A glycine on the surface of a helix is the most distinctive residue of this site: having no side chain, it leaves a shallow opening where a partner can lie close to the backbone. It belongs to a DUF2384 domain-containing protein from a Chthoniobacterales bacterium, here paired with an 81-residue minibinder. The structures and binding outcomes that follow are all computed, with no measurements behind them.

Target sequence: MKAPAKRKAAKPGKSPPARSTVARKAKPAPRKKSAPRKKAKPPRKETKVAPGGLAFREFEALRKQLDLSLEELSVRLGLSRAIIEQRKAAGRLTTDESGKVVCFARLLGHAVHLFGGLDEARQWLKAPQRGLHGAVPLDYAKTDLGAREVENLLSQLRGST

Starting binder: QEELSEESRELFELVIEIAEAFDPGDEFLYFFLRILFYQLGLEEYLEELEDELSEEEALEYYQEVLEELKEELEEEEEEEE

Backbone model:
């Protein structure tokens, strides 16, 4: 009925909805389009996988996503105002500071996933929790051990749903 | 796909779960994608793309990369996962 050279291989069965044939559309051999054809400026040579820290803007992004004042976040990251100004001027956080930003971002992501909303996640992270012996998750997570315990609590809560 | 650290893999899976389960908004997803790229050692792409692309274009690019990584992980697992 349709022997329309239908691209020949398209056994509709399956799956591959994708208007399948647009191989480039589905996942066919992701043609290495990895090379950004947009020709964005080529990486400066110094930008090889640098092990540097996050750009400082990510400190501000985290602060906005958690809905915290500068002081509230700086206390939780253990940063003085003077250090924050230095990082802002340098444009980058240190590797240690970046790890803390990532840690808080993960906690936020887990809470958003568990509660289904950013506002609910923010409220949970800022309220005392019985699973942390009455501690506030964001304060408890100031230490590496406490952050792991908050993460574990979120995982336990997610697994029980 | 290299050897992702356990923390990087966990973050990657979290980003995928959030993107699939909710529509968290472009700013939220974009923030998490930048954090994920940092954890994957891809921060050089973050700086270059942000200078050259609009936020919307960068988000599309990051989502394409995320999808490719998801496909690689599925190839490593049984088909039932």
């Amino acid at each position: 009925m349709k022997a329309p050279a239908k691209r020949k291989a398209a056994k509709p069965g399956k799956s591959p909805p994708a208007r399948s044939t647009v191989a480039r559309k589905a996942k066919p051999a992701p043609r290495k389009k990895s090379a950004p054809r947009k020709k964005a400026k080529p990486p400066r040579k110094e930008t090889k996988v640098a092990p540097g820290g996050l750009a400082f803007r990510e400190f501000e992004a985290l602060r906005k996503q958690l809905d915290l004042s500068l002081e509230e976040l700086s206390v939780r990251l253990g940063l003085s105002r003077a250090i924050i100004e230095q990082r802002k001027a340098a444009g980058r956080l240190t590797t240690d500071e970046s790890g803390k930003v990532v840690c808080f971002a993960r906690l936020l992501g887990h809470a958003v996933h568990l509660f289904g909303g950013l506002d609910e996640a923010r409220q949970w992270l800022k309220a005392p929790q019985r699973g942390l012996h009455g501690a506030v998750p964001l304060d408890y997570a100031k230490t590496d051990l406490g952050a792991r315990e908050v993460e574990n609590l979120l995982s336990q809560l997610r697994g029980s749903t | 796909q290299e050897e992702l650290s356990e923390e990087s893999r966990e973050l990657f899976e979290l980003v995928i779960e959030i993107a699939e389960a909710f529509d968290p908004g472009d700013e939220f997803l974009y923030f998490f994608l930048r954090i994920l790229f940092y954890q994957l050692g891809l921060e050089e792409y973050l700086e270059e793309l942000e200078d050259e692309l609009s936020e919307e274009e960068a988000l599309e690019y990051y989502q394409e990369v995320l999808e490719e990584l998801k496909e690689e992980l599925e190839e490593e697992e049984e088909e039932e996962e």

At the outset, Leu14, Ile18 and Phe32 of the binder's first two helices gather around that glycine, Gly109. Binder Phe28, Phe31, Ile35 and Tyr38 extend the largely nonpolar contact, with salt bridges around it. Each step is compared with the parent sequence, the best design up to that point.

The first step combines E10D and L42W. Binder Glu10 pairs with target Arg106 but lies near the like-charged Glu151, while Leu42, in helix 3, has no steady contact. In this variant, predicted recognition of the target is better, and both substitutions are kept. The binder shifts and Asp10 loses the salt bridge, but Trp42 packs on target Pro42 and Pro43 and hydrogen-bonds to the Lys45 backbone. Binder Tyr45 and Val65 also reach this proline-rich loop. The added surface plausibly helps, though neither substitution is tested alone.

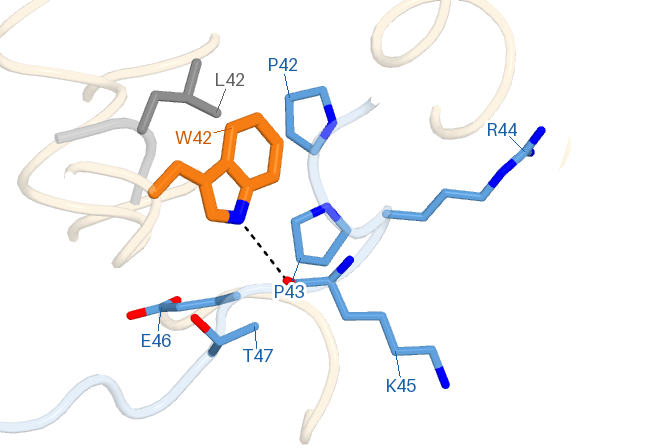
L42W beside target Pro42 to Thr47, with the old side chain gray, the new one orange and target residues blue. Only one of the repeated predictions is pictured each time, with dashes for its possible hydrogen bonds; the discussion ignores those that don't recur across predictions.

Next come Y38M and E56Q. Binder Tyr38, in helix 2, rests on target Gly53, Leu54, Ser98 and Val102; Glu56, in helix 4, has no regular partner. Following these substitutions, the target is expected to be bound worse than by the parent sequence. Met38 retains only Leu54, which binder Ile35 now loses, and Gln56 stays free. A flexible chain probably cannot cover the patch as a broad ring does.

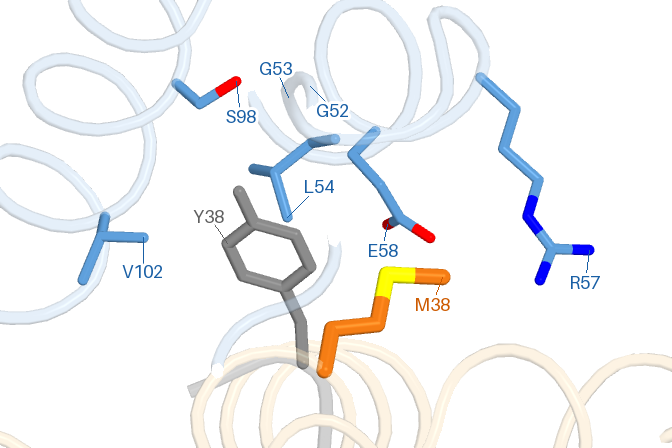
Y38M among target Gly53, Leu54, Ser98 and Val102.

Y38R changes the same tyrosine, together with L66Q at a helix 4 position without steady target contact. The pair yields a much looser predicted binder. Arg38 likewise keeps only Leu54. A charge probably suits this mostly nonpolar patch badly, and Gln66 could also disturb the binder's own packing.

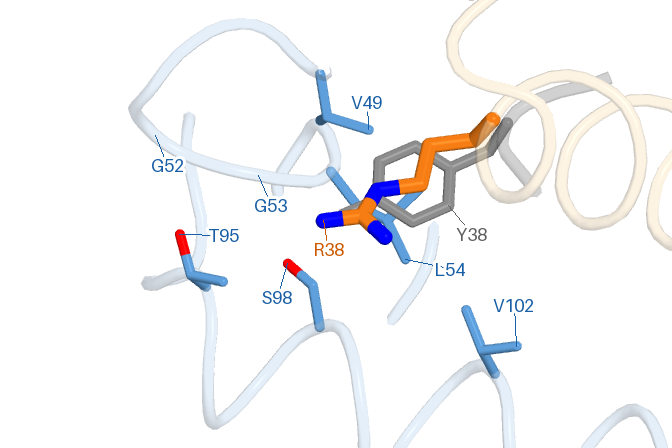
Y38R near target Val49, Leu54, Ser98 and Val102.

E50I and E52V replace helix 3 glutamates that pair with target Arg57 and Arg37, respectively. Modelled recognition is intact, and the parent sequence stays. Ile50 only grazes Arg57, and Val52 brushes target Ala35 and Pro36. The lost salt bridges seem dispensable, perhaps because water competes for exposed charges.

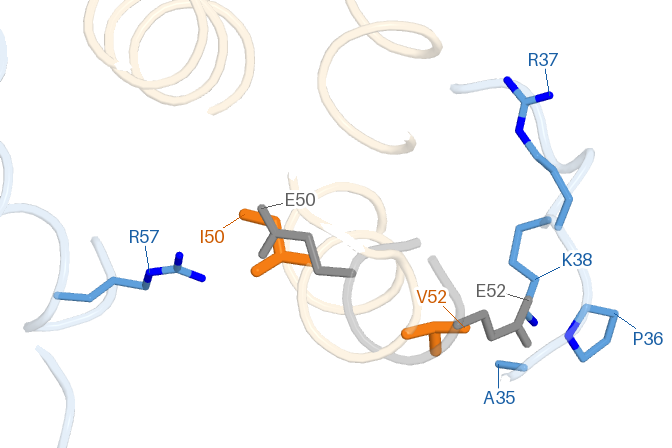
E52V and E50I with target Ala35 to Lys38 and Arg57.

The following step joins L4R, E7F and L66A. Binder Leu4 lightly touches target Glu46, Glu7 grazes Arg106, and Leu66 has no target partner. The target is predicted to be bound worse than by the parent sequence. Phe7 gains packing on Val102 and Arg106, but Arg4 finds no lasting contact and binder Ile35 loses target Ala105. Both variants replacing Leu66 have declined, hinting at a structural role, although other substitutions accompany each.

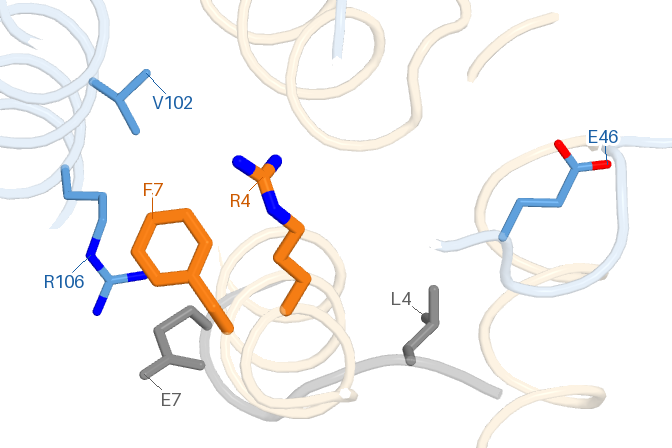
E7F and L4R with target Glu46, Val102 and Arg106.

W42I exchanges the tryptophan lying on the target's proline pair, and E67M changes a noncontacting helix 4 residue. Together they yield a binder computed to be equivalent to the parent sequence, which is retained. Ile42 keeps target Pro42 but gives up Pro43 and the backbone hydrogen bond, so the indole ring appears not to be essential.

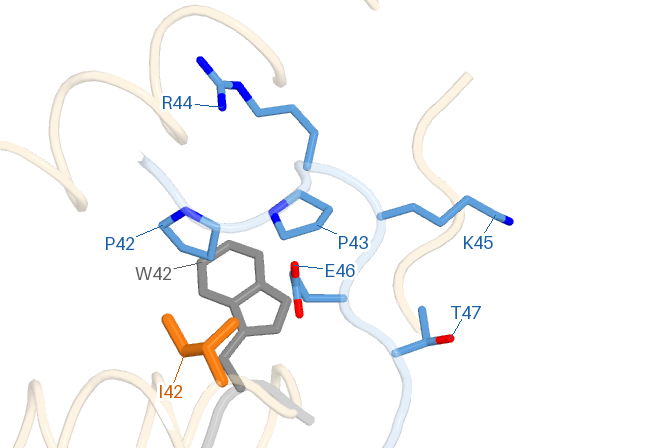
W42I along the target loop from Pro42 to Thr47.

E3D and E48T alter binder Glu3, which lies against target Lys45, and Glu48, which pairs with Arg37. Predicted recognition is unchanged, and neither is kept. The shorter side chains make only glancing contacts, while binder Leu40 and Tyr45 pick up target Glu46 and Ala40, possibly in compensation.

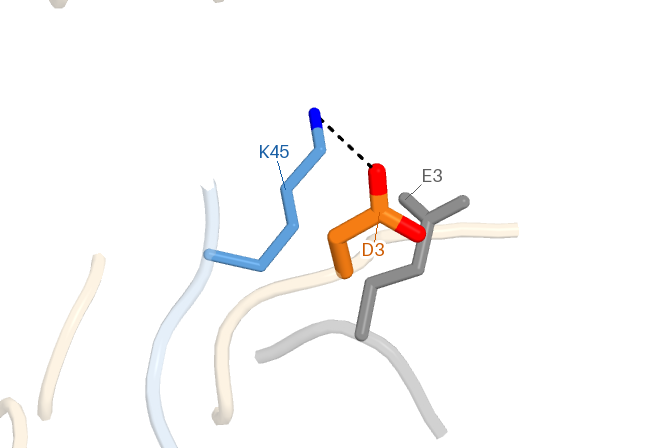
E3D next to target Lys45.

A21I enlarges a helix 1 residue with no steady contact, while F32Y adds a hydroxyl to the ring over target Ala105 and Gly109. The target is expected to be bound as well as by the parent sequence, which stands. Ile21 reaches target His113, and Tyr32 keeps its packing and hydrogen-bonds to the backbone of Ala105 and Gly109. Those bonds may merely repay the cost of taking the hydroxyl out of water.

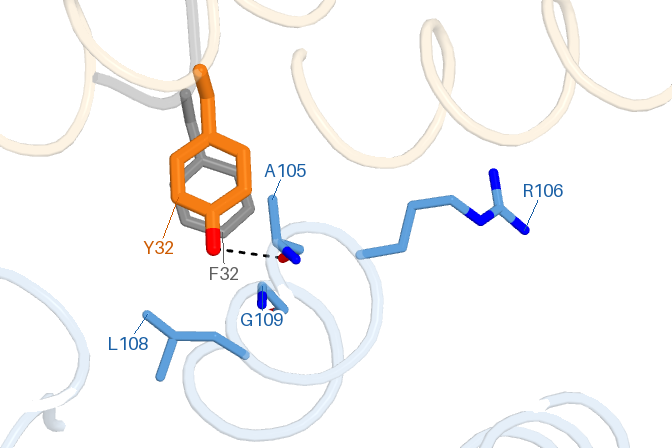
F32Y over target Ala105, Arg106, Leu108 and Gly109.

E27R and F37Y lie in helix 2, where Glu27 skims target Gln65 and Phe37 packs on Pro42. They yield an equivalent predicted binder and are set aside. Arg27 still only skims Gln65, and Tyr37 draws back from Pro42. Tolerance of the charge reversal suggests that position 27 is peripheral.

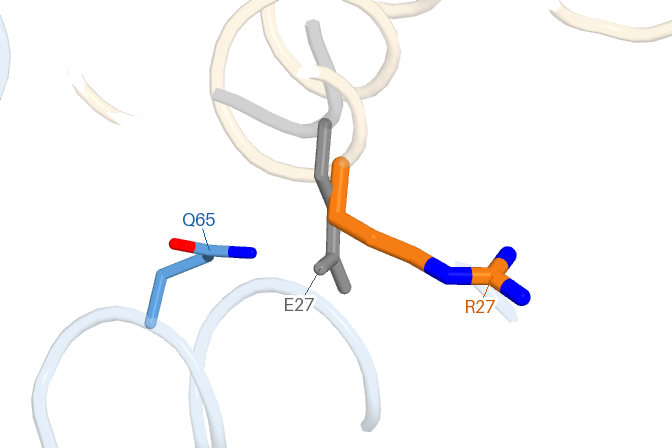
E27R beside target Gln65.

E27T and F32T put threonine at the position beside target Gln65 and in place of the ring over Ala105 and Gly109. Computed recognition is intact, leaving the parent sequence in place. Thr27 remains marginal and Thr32 has no steady contact, while binder Tyr38 gains target Val49. Despite its central location, Phe32 seems replaceable.

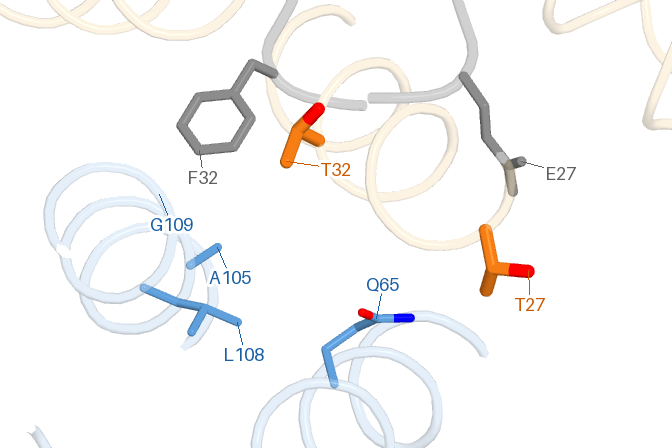
F32T and E27T with target Gln65, Ala105, Leu108 and Gly109.

Y38M is now made alone, replacing the ring that spans target Gly53, Leu54, Ser98 and Val102. The target is predicted to be bound worse than by the parent sequence. Again Met38 holds only Leu54, and binder Ile35 loses that residue. This substitution is thus sufficient for a decline, supporting the inference that the ring's breadth matters.

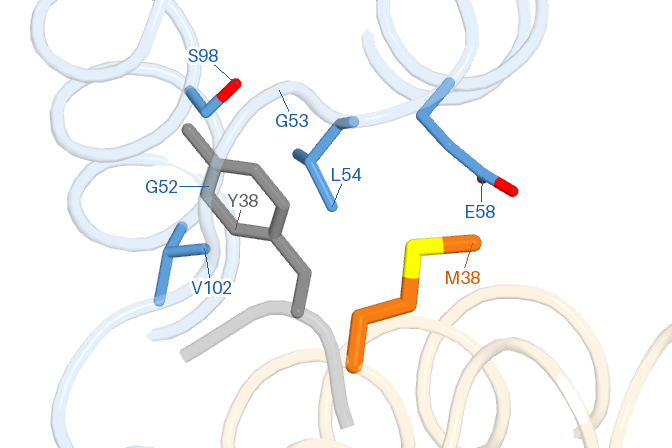
Y38M with target Gly52 to Leu54, Glu58, Ser98 and Val102.

E52H and E60Q remove the binder glutamate paired with target Arg37 and a noncontacting one in helix 4. They yield a binder modelled as equal to the parent sequence and are not adopted. Neither new residue engages the target steadily, again suggesting that the Arg37 pairing is worth little.

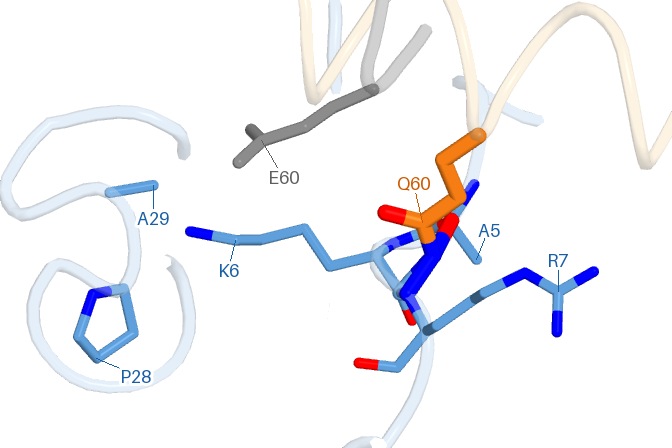
E60Q with target Ala5, Lys6, Arg7, Pro28 and Ala29.

F31L, I35R and E68Y are tried together. Binder Phe31 packs on target Ala61, Leu62, Gln65 and Ala105, Ile35 on Leu54, Val102 and Ala105, and Glu68 pairs with Lys41. Predicted recognition is far poorer. No reliable arrangement of the complex emerges, so new contacts cannot be described. Burying arginine in a nonpolar patch is a likely cause, but the smaller Leu31 or the lost salt bridge could contribute.

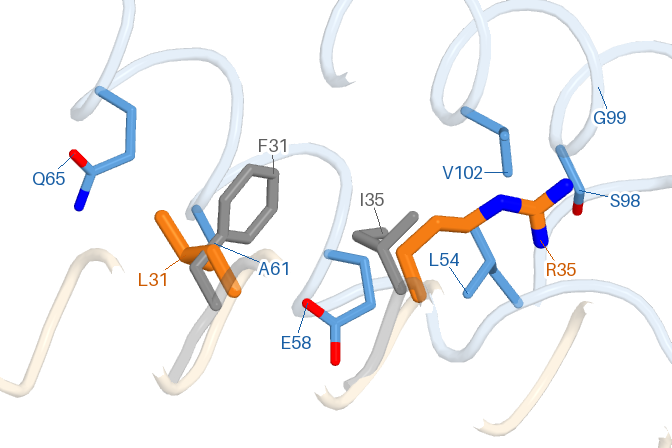
F31L and I35R, laid onto the earlier design's pose, near target Leu54, Ala61, Gln65 and Val102.

E2I changes a residue near the binder's amino terminus that has no steady contact. Following E2I, the target is expected to be bound better than by the parent sequence, and the substitution is carried forward. Ile2 itself only brushes target Arg44, but the binder resettles: Glu3 forms a backbone hydrogen bond with Arg44, Trp42 packs against it, and Tyr38 reaches target Val49. The benefit may therefore be largely indirect.

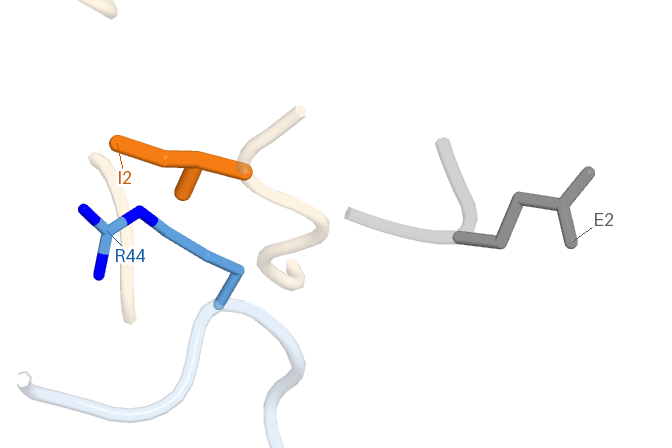
E2I near target Arg44, with the old binder laid onto the new pose.

F32I and E72I follow. Binder Phe32 now covers target Ala105, Leu108 and Gly109, and Glu72, in helix 4, packs and pairs with Arg44. The substitutions yield a tighter predicted binder, which becomes the parent sequence. Ile32 touches only Ala105, and Ile72 lies on target Pro42. Binder Asp10 and Leu11 gain target His110 and Arg106, while several contacts from helix 3 lapse. Reseating of helix 1 or nonpolar cover for the proline could explain the gain; since threonine at 32 gave none, a smaller side chain there is unlikely to suffice.

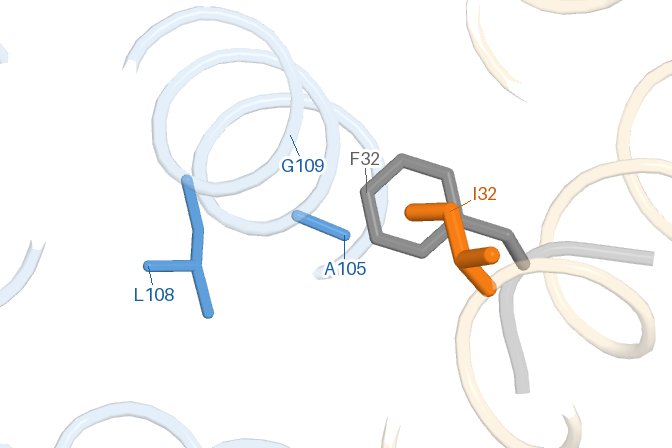
F32I facing target Ala105, Leu108 and Gly109.

A19R, E47D and E76Q alter binder positions in helices 1, 3 and 4, none currently in steady contact. Modelled recognition is better, and all three are retained. Asp47 forms a salt bridge with target Arg92, while Arg19 and Gln76 remain free. Binder Ile18, Tyr45 and Tyr61 gain target Val112, Pro43 and Lys39, as Glu3 releases the loop. The shorter acid may be better placed for Arg92, but its share cannot be separated.

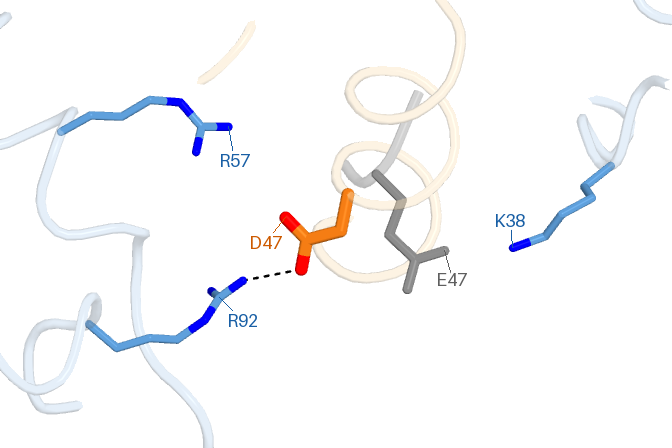
E47D with target Lys38, Arg57 and Arg92.

L14I, E52L and E64R are then combined. Binder Leu14 sits on target Gly109, His110 and His113; Glu52 grazes Lys33 and Lys39, and Glu64 grazes Pro4. The target is expected to be bound about as well as by the parent sequence, which remains. Ile14 preserves the same packing, suggesting that either isomer fits, while Leu52 and Arg64 make little or no contact.

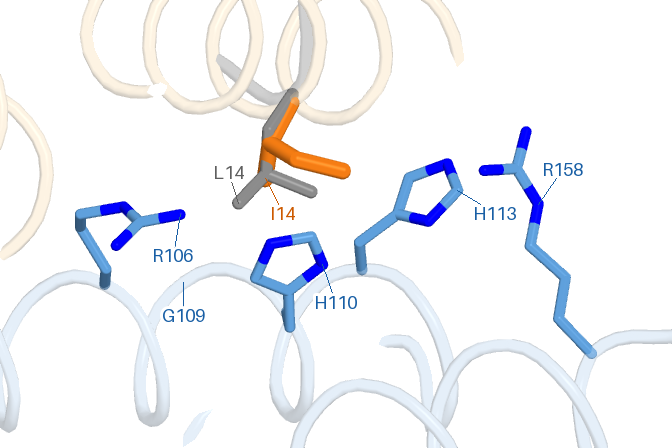
L14I among target Arg106, Gly109, His110, His113 and Arg158.

The best design overall carries E2I, E10D, A19R, F32I, L42W, E47D, E72I and E76Q. It is predicted to bind far better than the starting binder, with a confidently modelled interface.

Final binder: QIELSEESRDLFELVIEIREAFDPGDEFLYFILRILFYQLGWEEYLDELEDELSEEEALEYYQEVLEELKEILEEQEEEEE

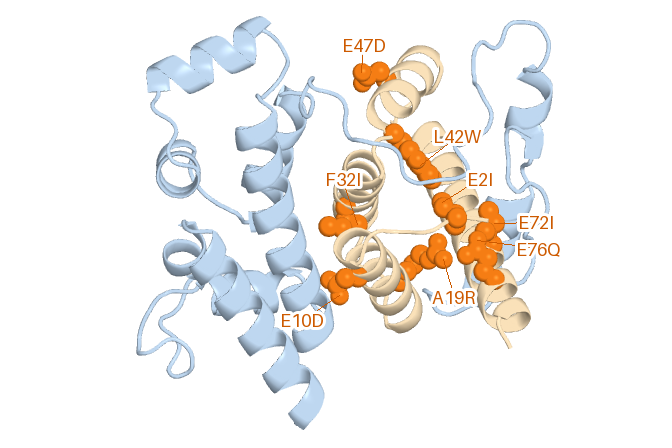
The final complex, with the target pale blue, the binder pale orange and side chains that differ from the start as orange spheres.

For this target, the predictions favor a broad nonpolar face on the binder's first two helices. The firmest preference is for Tyr38, whose ring covers target Val49, Gly53, Leu54, Ser98 and Val102. Binder Phe31 and Ile35 are best left hydrophobic around target Ala105, though they were only changed together. Leucine or isoleucine suits position 14 beside target Gly109, and the untested Ile18, Phe22 and Phe28 cover Val112. Position 32 accepts varied side chains, with isoleucine in the best design.

Beyond this core, the predictions favor nonpolar residues at binder positions 2 and 42, against the target's Pro42 to Arg44 loop. Binder Asp10, Arg34 and Asp47 complement target Arg106, Glu58 and Arg92, whereas salt bridges to Arg37 and Arg57 appear optional. The changes to avoid are methionine or arginine at 38, probably a charge at 35 and, more tentatively, loss of Leu66.